Scientist: The binder covers a mostly helical surface of a DUF721 domain-containing protein from a Bacteroidota bacterium, where hydrophobic side chains lie among polar ones. The binder is an antibody Fv, numbered sequentially along each chain.

The target sequence is MARRSNQQPLSEVIRELMSNYRLEGKLQKARIIEAWPQVTGEMITNHTRDLYFKGSKLFVKLDSPALKTELSYQKSQIIKSLNEIVGQEIVSDIIFS

The starting design is VH: QVQLVQSGAEVKKPGSSVKVSCKASGGSVNILAISWVRQAPGQGLEWMGWIFAVDGKTNYAQKFQGRVIITADESSNTAYMELNSLKSEDTAVYYCAKELFFAGSPRSNNGPFVIGIWGQGTMVTVSS VL: DIVLTQTPLSLPVSLGDQASISCRSSQSLLKKNGSNSLHWYLQKPGQSPKLLIYKVSNRASGVPDRFSGSGSGTDFTLKISRVEAEDLGVYFCSQTGGDPRTTFGAGTKLELK

Co-folded model of the target and the binder:
Amino acid sequence: MARRSNQQPLSEVIRELMSNYRLEGKLQKARIIEAWPQVTGEMITNHTRDLYFKGSKLFVKLDSPALKTELSYQKSQIIKSLNEIVGQEIVSDIIFS
Amino acid sequence: QVQLVQSGAEVKKPGSSVKVSCKASGGSVNILAISWVRQAPGQGLEWMGWIFAVDGKTNYAQKFQGRVIITADESSNTAYMELNSLKSEDTAVYYCAKELFFAGSPRSNNGPFVIGIWGQGTMVTVSS
Amino acid sequence: DIVLTQTPLSLPVSLGDQASISCRSSQSLLKKNGSNSLHWYLQKPGQSPKLLIYKVSNRASGVPDRFSGSGSGTDFTLKISRVEAEDLGVYFCSQTGGDPRTTFGAGTKLELK
């Protein structure tokens, strides 16, 4: 059974690789969002109104100014913990709103 | 540097109530989460309950349910513990303690709050 | 309730000795696939307790590296590699996340021979 590999257009190979990288990136970001309760616990999660990415930045909506202040002091530790769960440097910064 | 300063010692009669205050000052001023722990003379530590000041939700040890009321006033950065229907067995030093947030790692994260900074203690003596 | 049993209750030492304190939990403290919420406190004479070790093995700020914690599940140990005079007092283990949320061991008094 012969393969046609040596005539495959380079543009198709590049497109497939880029598609795989995009899919892996989305999966890792979803794993970060699922890890939020593990890193911050139930009480903080119950006051987290929204979690989403823009690029490598994680945007977090909290319903309390006191929580924003407290978590801001721990931003670096939260980033480190989230990235360790995934095993990759996915989160570069957290923006609290 | 955060400090917790508690109200002074009290002498109470059985059947009465006591309300101990705990004011946070210095460093970070938020009392986000406060536990109350007591220590009878020469005895160990007994957790009574805690408050999450953001929403005022409390959790009490079953032994104290119905007798203890823990409150917080974010504007004054002060927590309060009220213990009702006092008995001689309630004679103890009462501590407030700020829960510290430690973001978890996958291996050690099962709750980011740990009792960390303790007040100086308030002696409550219940004399019959 | 989760009961924490400390041994020994009294530990006489000479300065420079290694000390080892055990804390055994009546229930496994292993939660969220591998984490254990067990902590250690030191109460020096006439003082409030102070956090030494959180989540089994993490030293609190300012705690010397001669203090180390280990264990998992039901069995936990605090070690002091070289006891100094400032280390004397009562050591408590504590758990979080049970019902009641927090319980303490009875304490281990580290004292001079």

Colleague: Every structure and binding effect here is a prediction from modelled interfaces, with nothing measured. Each candidate is built on the best design so far, the incumbent, and compared with it.

Scientist: What is the verdict on heavy-chain F101L?

Colleague: Strongly detrimental, by prediction. In CDR-H3, Phe101 nestles among target Thr40, Ile44, Leu71, Gln74 and Ile78. With leucine, no reliable binding arrangement emerges. Leucine is hydrophobic too, but probably lacks the ring's breadth to fill this pocket.

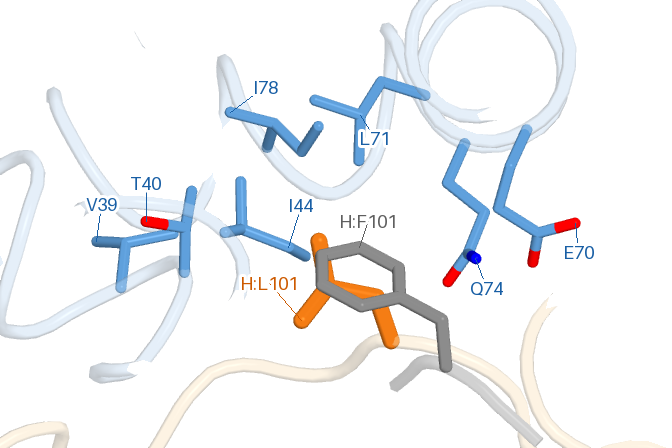
Heavy-chain F101L near target Ile44, Leu71 and Ile78, with the old side chain gray, the new one orange and target residues blue. Dashes in these pictures mark polar contacts in a single prediction; only those that persist from model to model count as bonds in the text.

Scientist: Tell me whether heavy-chain N30Y with P106L affects binding.

Colleague: It seems to: predicted binding weakens sharply. Asn30 in CDR-H1 touches target Ala66, and Pro106 in CDR-H3 rests against target Ile85. The candidate cannot be placed with confidence. Added bulk or a loosened loop could be responsible, but neither substitution is tested alone.

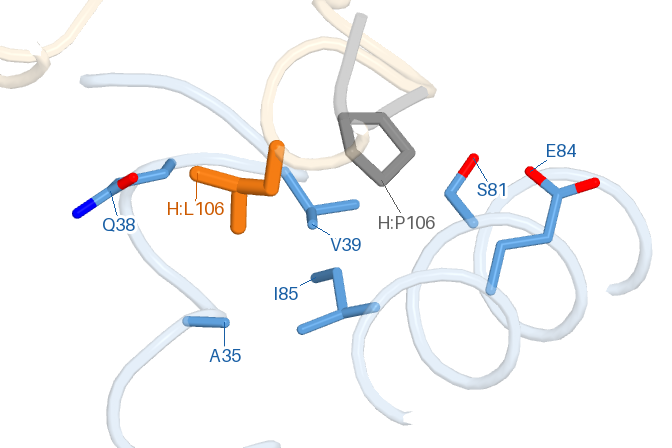
Heavy-chain P106L near target Ser81, Glu84 and Ile85.

Scientist: How does heavy-chain A103P affect the favourability of binding?

Colleague: It goes up in the model, making this the incumbent. Proline meets target Gln77 and Ile78 just as alanine does. Since the partners are unchanged, I infer that its ring fits more snugly or steadies CDR-H3 in its bound shape.

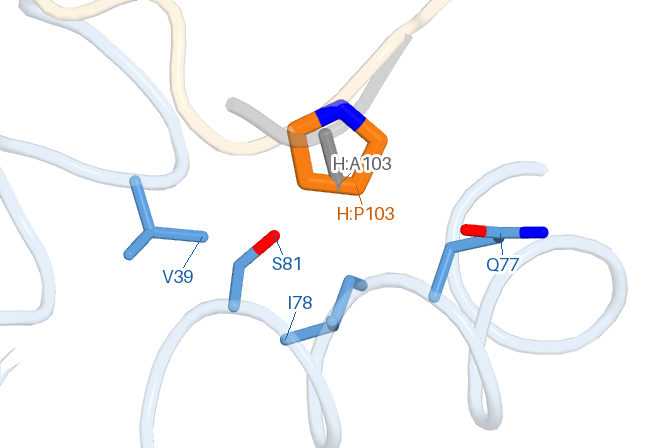
Heavy-chain A103P beside target Gln77 and Ile78.

Scientist: Evaluate the effect of heavy-chain P103D with F113V on affinity.

Colleague: Predicted affinity falls steeply, and the complex becomes uncertain. Aspartate would bring a charge toward target Ile78, while valine removes the CDR-H3 ring lying against target Ile44. Either could cost hydrophobic contact.

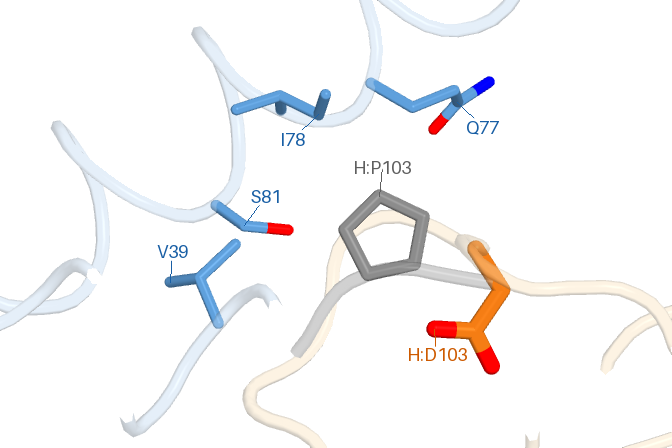
Heavy-chain P103D, overlaid on the earlier design's pose, near target Gln77 and Ile78.

Scientist: And the verdict on heavy-chain D55T?

Colleague: Highly detrimental in the model. Asp55 in CDR-H2 hydrogen-bonds to target His47, which threonine only grazes. Heavy-chain Val54 also leaves target Leu67, and new CDR-H3 contacts with target Glu70 and Gln74 do not compensate. The carboxylate seems a better partner for histidine than threonine's short hydroxyl side chain.

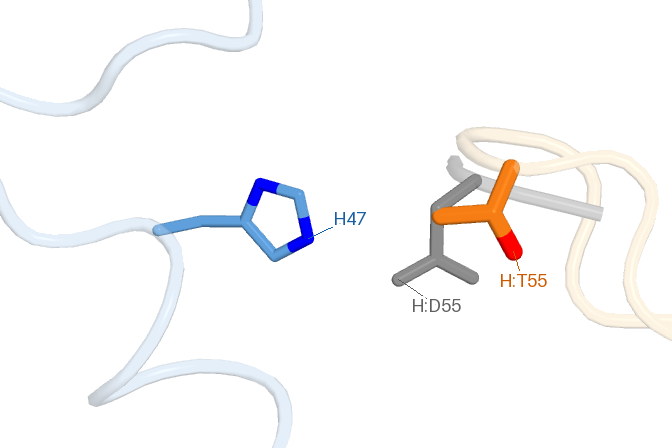
Heavy-chain D55T beside target His47.

Scientist: Does heavy-chain P103K affect binding?

Colleague: It seems to: modelled binding is much weaker, with no dependable placement. Lysine replaces the compact ring beside target Gln77 and Ile78 with a long, charged chain. It may suit that partly hydrophobic spot poorly, and it gives up proline's backbone restraint.

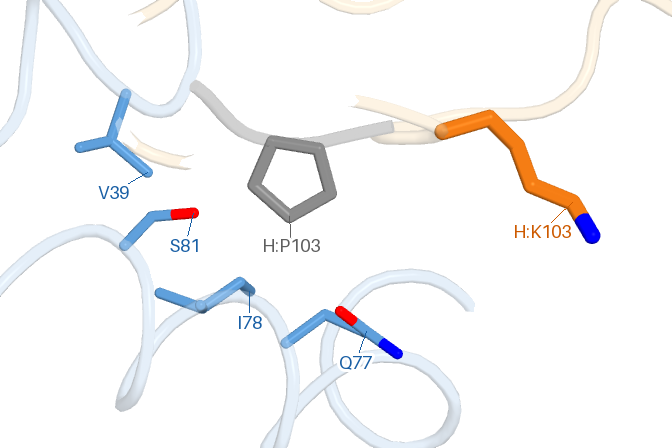
Heavy-chain P103K, overlaid on the earlier design's pose, near target Gln77 and Ile78.

Scientist: How favourable is binding with heavy-chain F52Y and V54L?

Colleague: Far less so, by prediction. In CDR-H2, Phe52 lies against target Met43, and Val54 against target His47 and Leu67. The candidate finds no convincing fit. Both side chains grow, so crowding is plausible, though I cannot single out either.

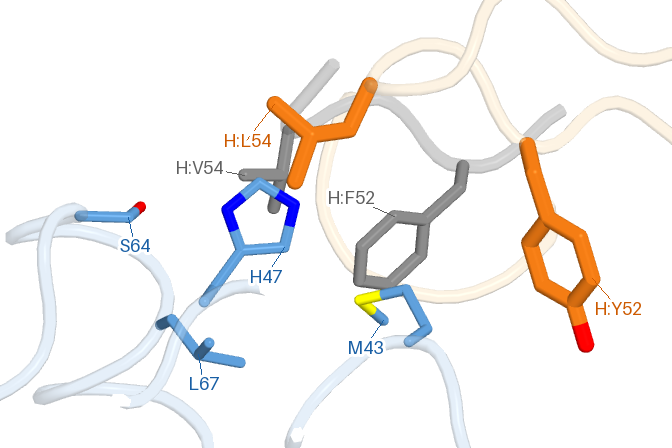
Heavy-chain F52Y and V54L near target Met43, His47 and Leu67.

Scientist: Evaluate heavy-chain L32I with S105D.

Colleague: There is no discernible effect on predicted affinity, so the incumbent stays. In CDR-H1, Ile32 keeps leucine's contacts with target Leu67 and Glu70 and adds Ala66. In CDR-H3, Ser105 skims target Gln38 and Val39, and aspartate skims only Gln38. A similar hydrophobe and a peripheral charge appear tolerable together.

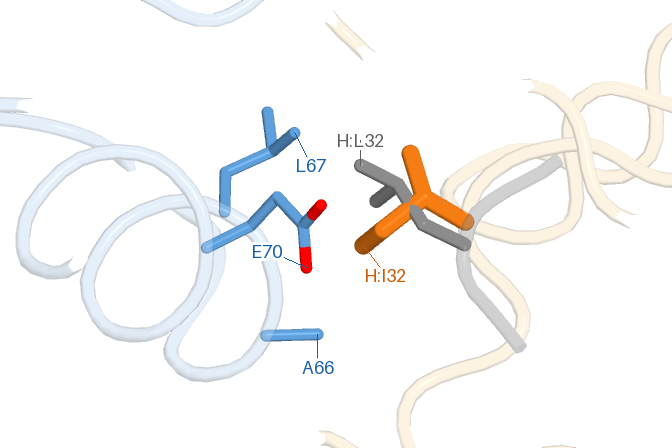
Heavy-chain L32I near target Ala66, Leu67 and Glu70.

Scientist: What is the verdict on heavy-chain F101V?

Colleague: Severely detrimental, the prediction says, and the binder's position is again unresolved. Valine is even smaller than leucine, and presumably cannot span the pocket between target Ile44, Leu71 and Ile78 as phenylalanine does.

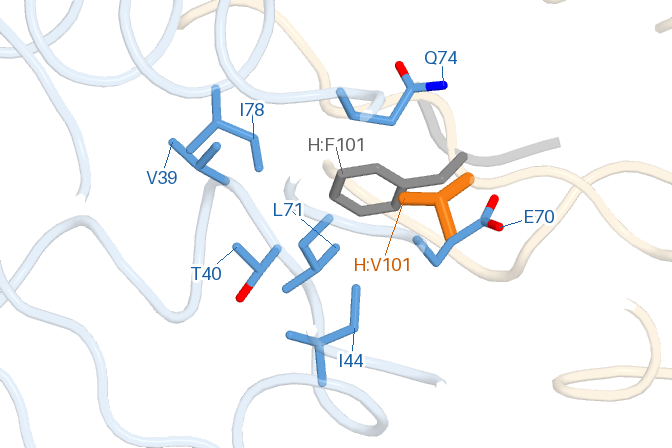
Heavy-chain F101V near target Ile44, Leu71 and Ile78.

Scientist: Tell me whether heavy-chain V29S with light-chain S35N affects binding.

Colleague: It seems to: predicted binding improves, and both substitutions join the incumbent. Neither position, in CDR-H1 and CDR-L1 respectively, touches the target consistently before or after. Heavy-chain Asn109 newly meets target Gln38, but the contacts do not really explain the gain or assign it to either substitution.

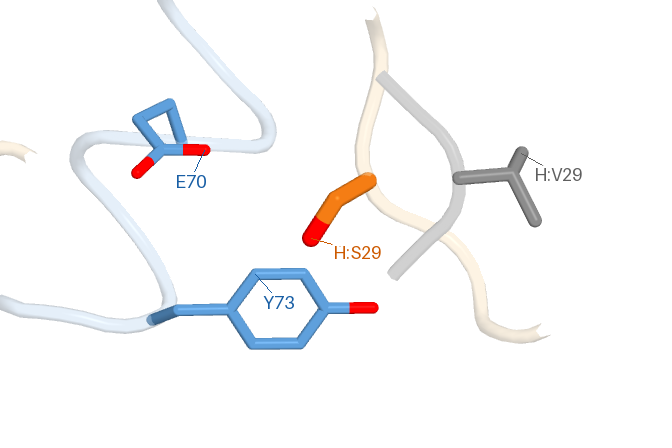
Heavy-chain V29S, with target Glu70 and Tyr73.

Scientist: How does heavy-chain G104A affect the favourability of binding?

Colleague: It is essentially unaffected in the model, and glycine stays. Both residues hydrogen-bond through their backbone to the target's Val39 backbone and to its Ser81. Alanine's methyl adds contact with Val39 to no evident benefit, suggesting that this CDR-H3 position works mainly through its backbone.

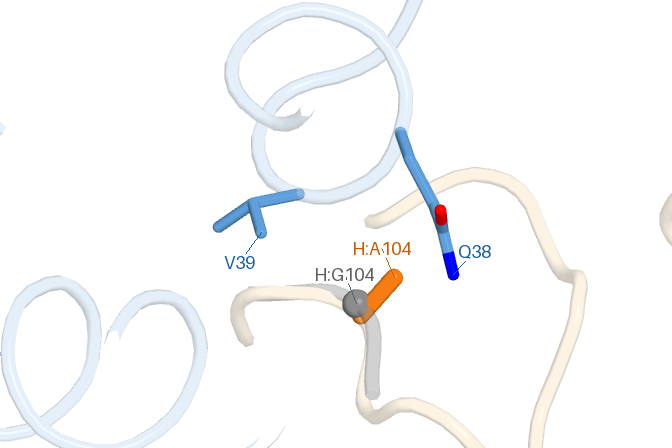
Heavy-chain G104A beside target Gln38 and Val39.

Scientist: Evaluate heavy-chain P103Y with P112N.

Colleague: Predicted affinity decreases. Tyr103 retains target Gln77 and Ile78, reaches Val39 and Leu71, and hydrogen-bonds to Gln74. However, heavy-chain Phe101 loses target Leu71 and Gln74, and Asn112 gives up proline's contacts with target Thr40 and Gly41. Tyrosine may be competing for its neighbour's pocket, or losing both prolines may slacken CDR-H3.

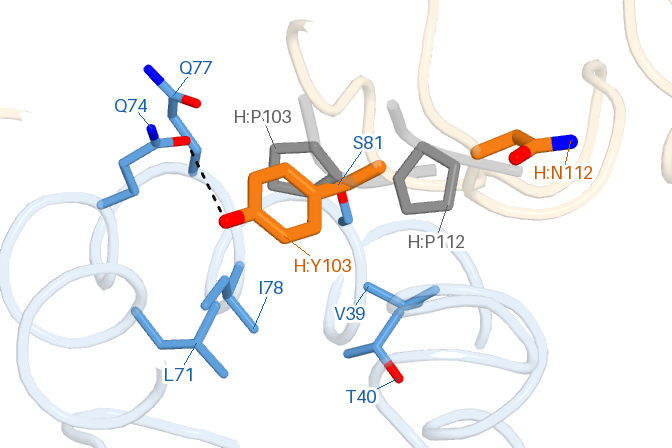
Heavy-chain P103Y and P112N near target Thr40, Leu71, Gln74 and Ile78.

Scientist: Your verdict on heavy-chain F101M with P103D?

Colleague: Very detrimental, as modelled, and the binder shifts. Met101 keeps only target Ile44 from the original pocket and picks up Glu70, while Asp103 hardly reaches target Gln77. Heavy-chain Phe102 moves against target Leu71, Gln74 and Ile78, and heavy-chain Gly104 loses its hydrogen bonds. Another ring moving in hints that the pocket prefers an aromatic, though either substitution could cause the loss.

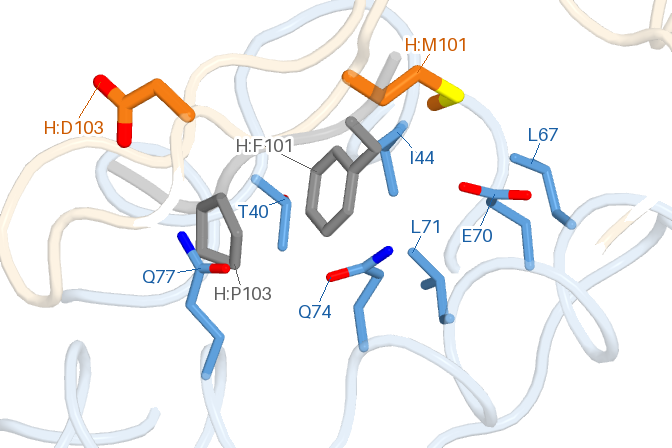
Heavy-chain F101M and P103D near target Ile44, Glu70, Leu71 and Gln77.

Scientist: Does heavy-chain F113W affect binding?

Colleague: It seems to: computed binding improves, and this becomes the incumbent. Tryptophan keeps phenylalanine's contact with target Ile44 and extends to Met43, so the broader ring probably covers more hydrophobic surface. Heavy-chain Leu32 and Phe52 also gain target Ala66 and Leu67 respectively, while heavy-chain Asn109 leaves target Gln38.

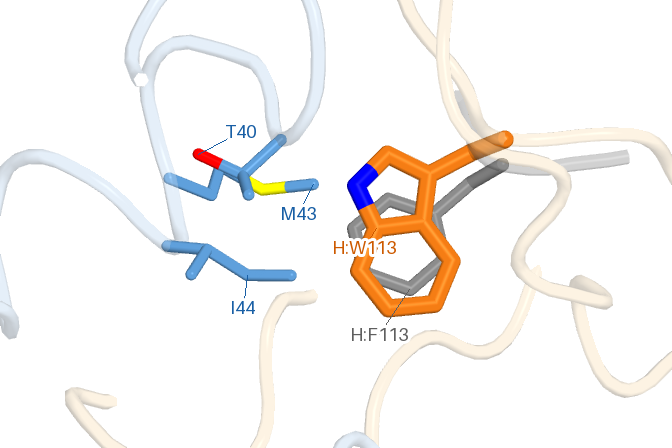
Heavy-chain F113W near target Thr40, Met43 and Ile44.

Scientist: How does favourability change with heavy-chain E99Y and G111P?

Colleague: It goes down, by prediction. Neither CDR-H3 position has a stable target contact beforehand, and afterwards only Tyr99 brushes target Glu70. Heavy-chain Lys98 gains a salt bridge to that glutamate and light-chain Pro100 meets target Met43, but heavy-chain Pro112 loses target Thr40. Replacing flexible glycine with proline might distort the loop, but the contacts leave the cause open.

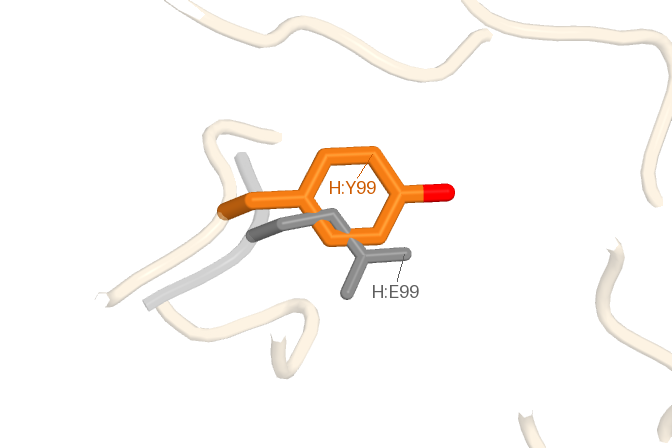
Heavy-chain E99Y, with no target residue close enough to be drawn.

Scientist: Which design is best overall?

Colleague: The one carrying heavy-chain V29S, A103P and F113W with light-chain S35N. It is predicted to bind far better than the starting design, with a confidently modelled interface.

Its sequence is VH: QVQLVQSGAEVKKPGSSVKVSCKASGGSSNILAISWVRQAPGQGLEWMGWIFAVDGKTNYAQKFQGRVIITADESSNTAYMELNSLKSEDTAVYYCAKELFFPGSPRSNNGPWVIGIWGQGTMVTVSS VL: DIVLTQTPLSLPVSLGDQASISCRSSQSLLKKNGNNSLHWYLQKPGQSPKLLIYKVSNRASGVPDRFSGSGSGTDFTLKISRVEAEDLGVYFCSQTGGDPRTTFGAGTKLELK

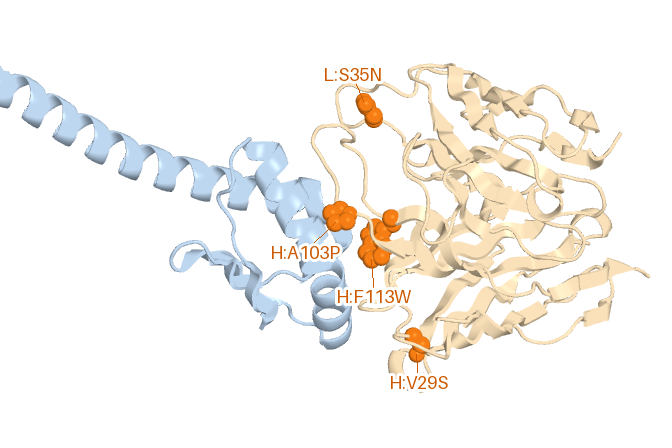
The final complex, with the target pale blue, the binder pale orange and side chains that differ from the start as orange spheres.

Scientist: So what does this target want from a binder?

Colleague: The predictions favor an interface carried by the heavy chain. They favor phenylalanine at heavy-chain 101 in the pocket around target Ile44, Leu71 and Ile78, compact proline at 103 beside it, and broad tryptophan at 113 over target Met43 and Ile44. Heavy-chain Asp55 supplies a hydrogen bond to target His47, and a small residue at 104 supplies backbone bonds to target Val39 and Ser81. Heavy-chain Leu32, Trp50, Phe52 and Val54 cover the patch around target Met43 and Leu67.

They disfavor smaller aliphatic residues at heavy-chain 101, charge at 103 and threonine at 55. With less certainty, because the substitutions come in pairs, they also argue against enlarging heavy-chain 52 and 54 or replacing the prolines at 106 and 112.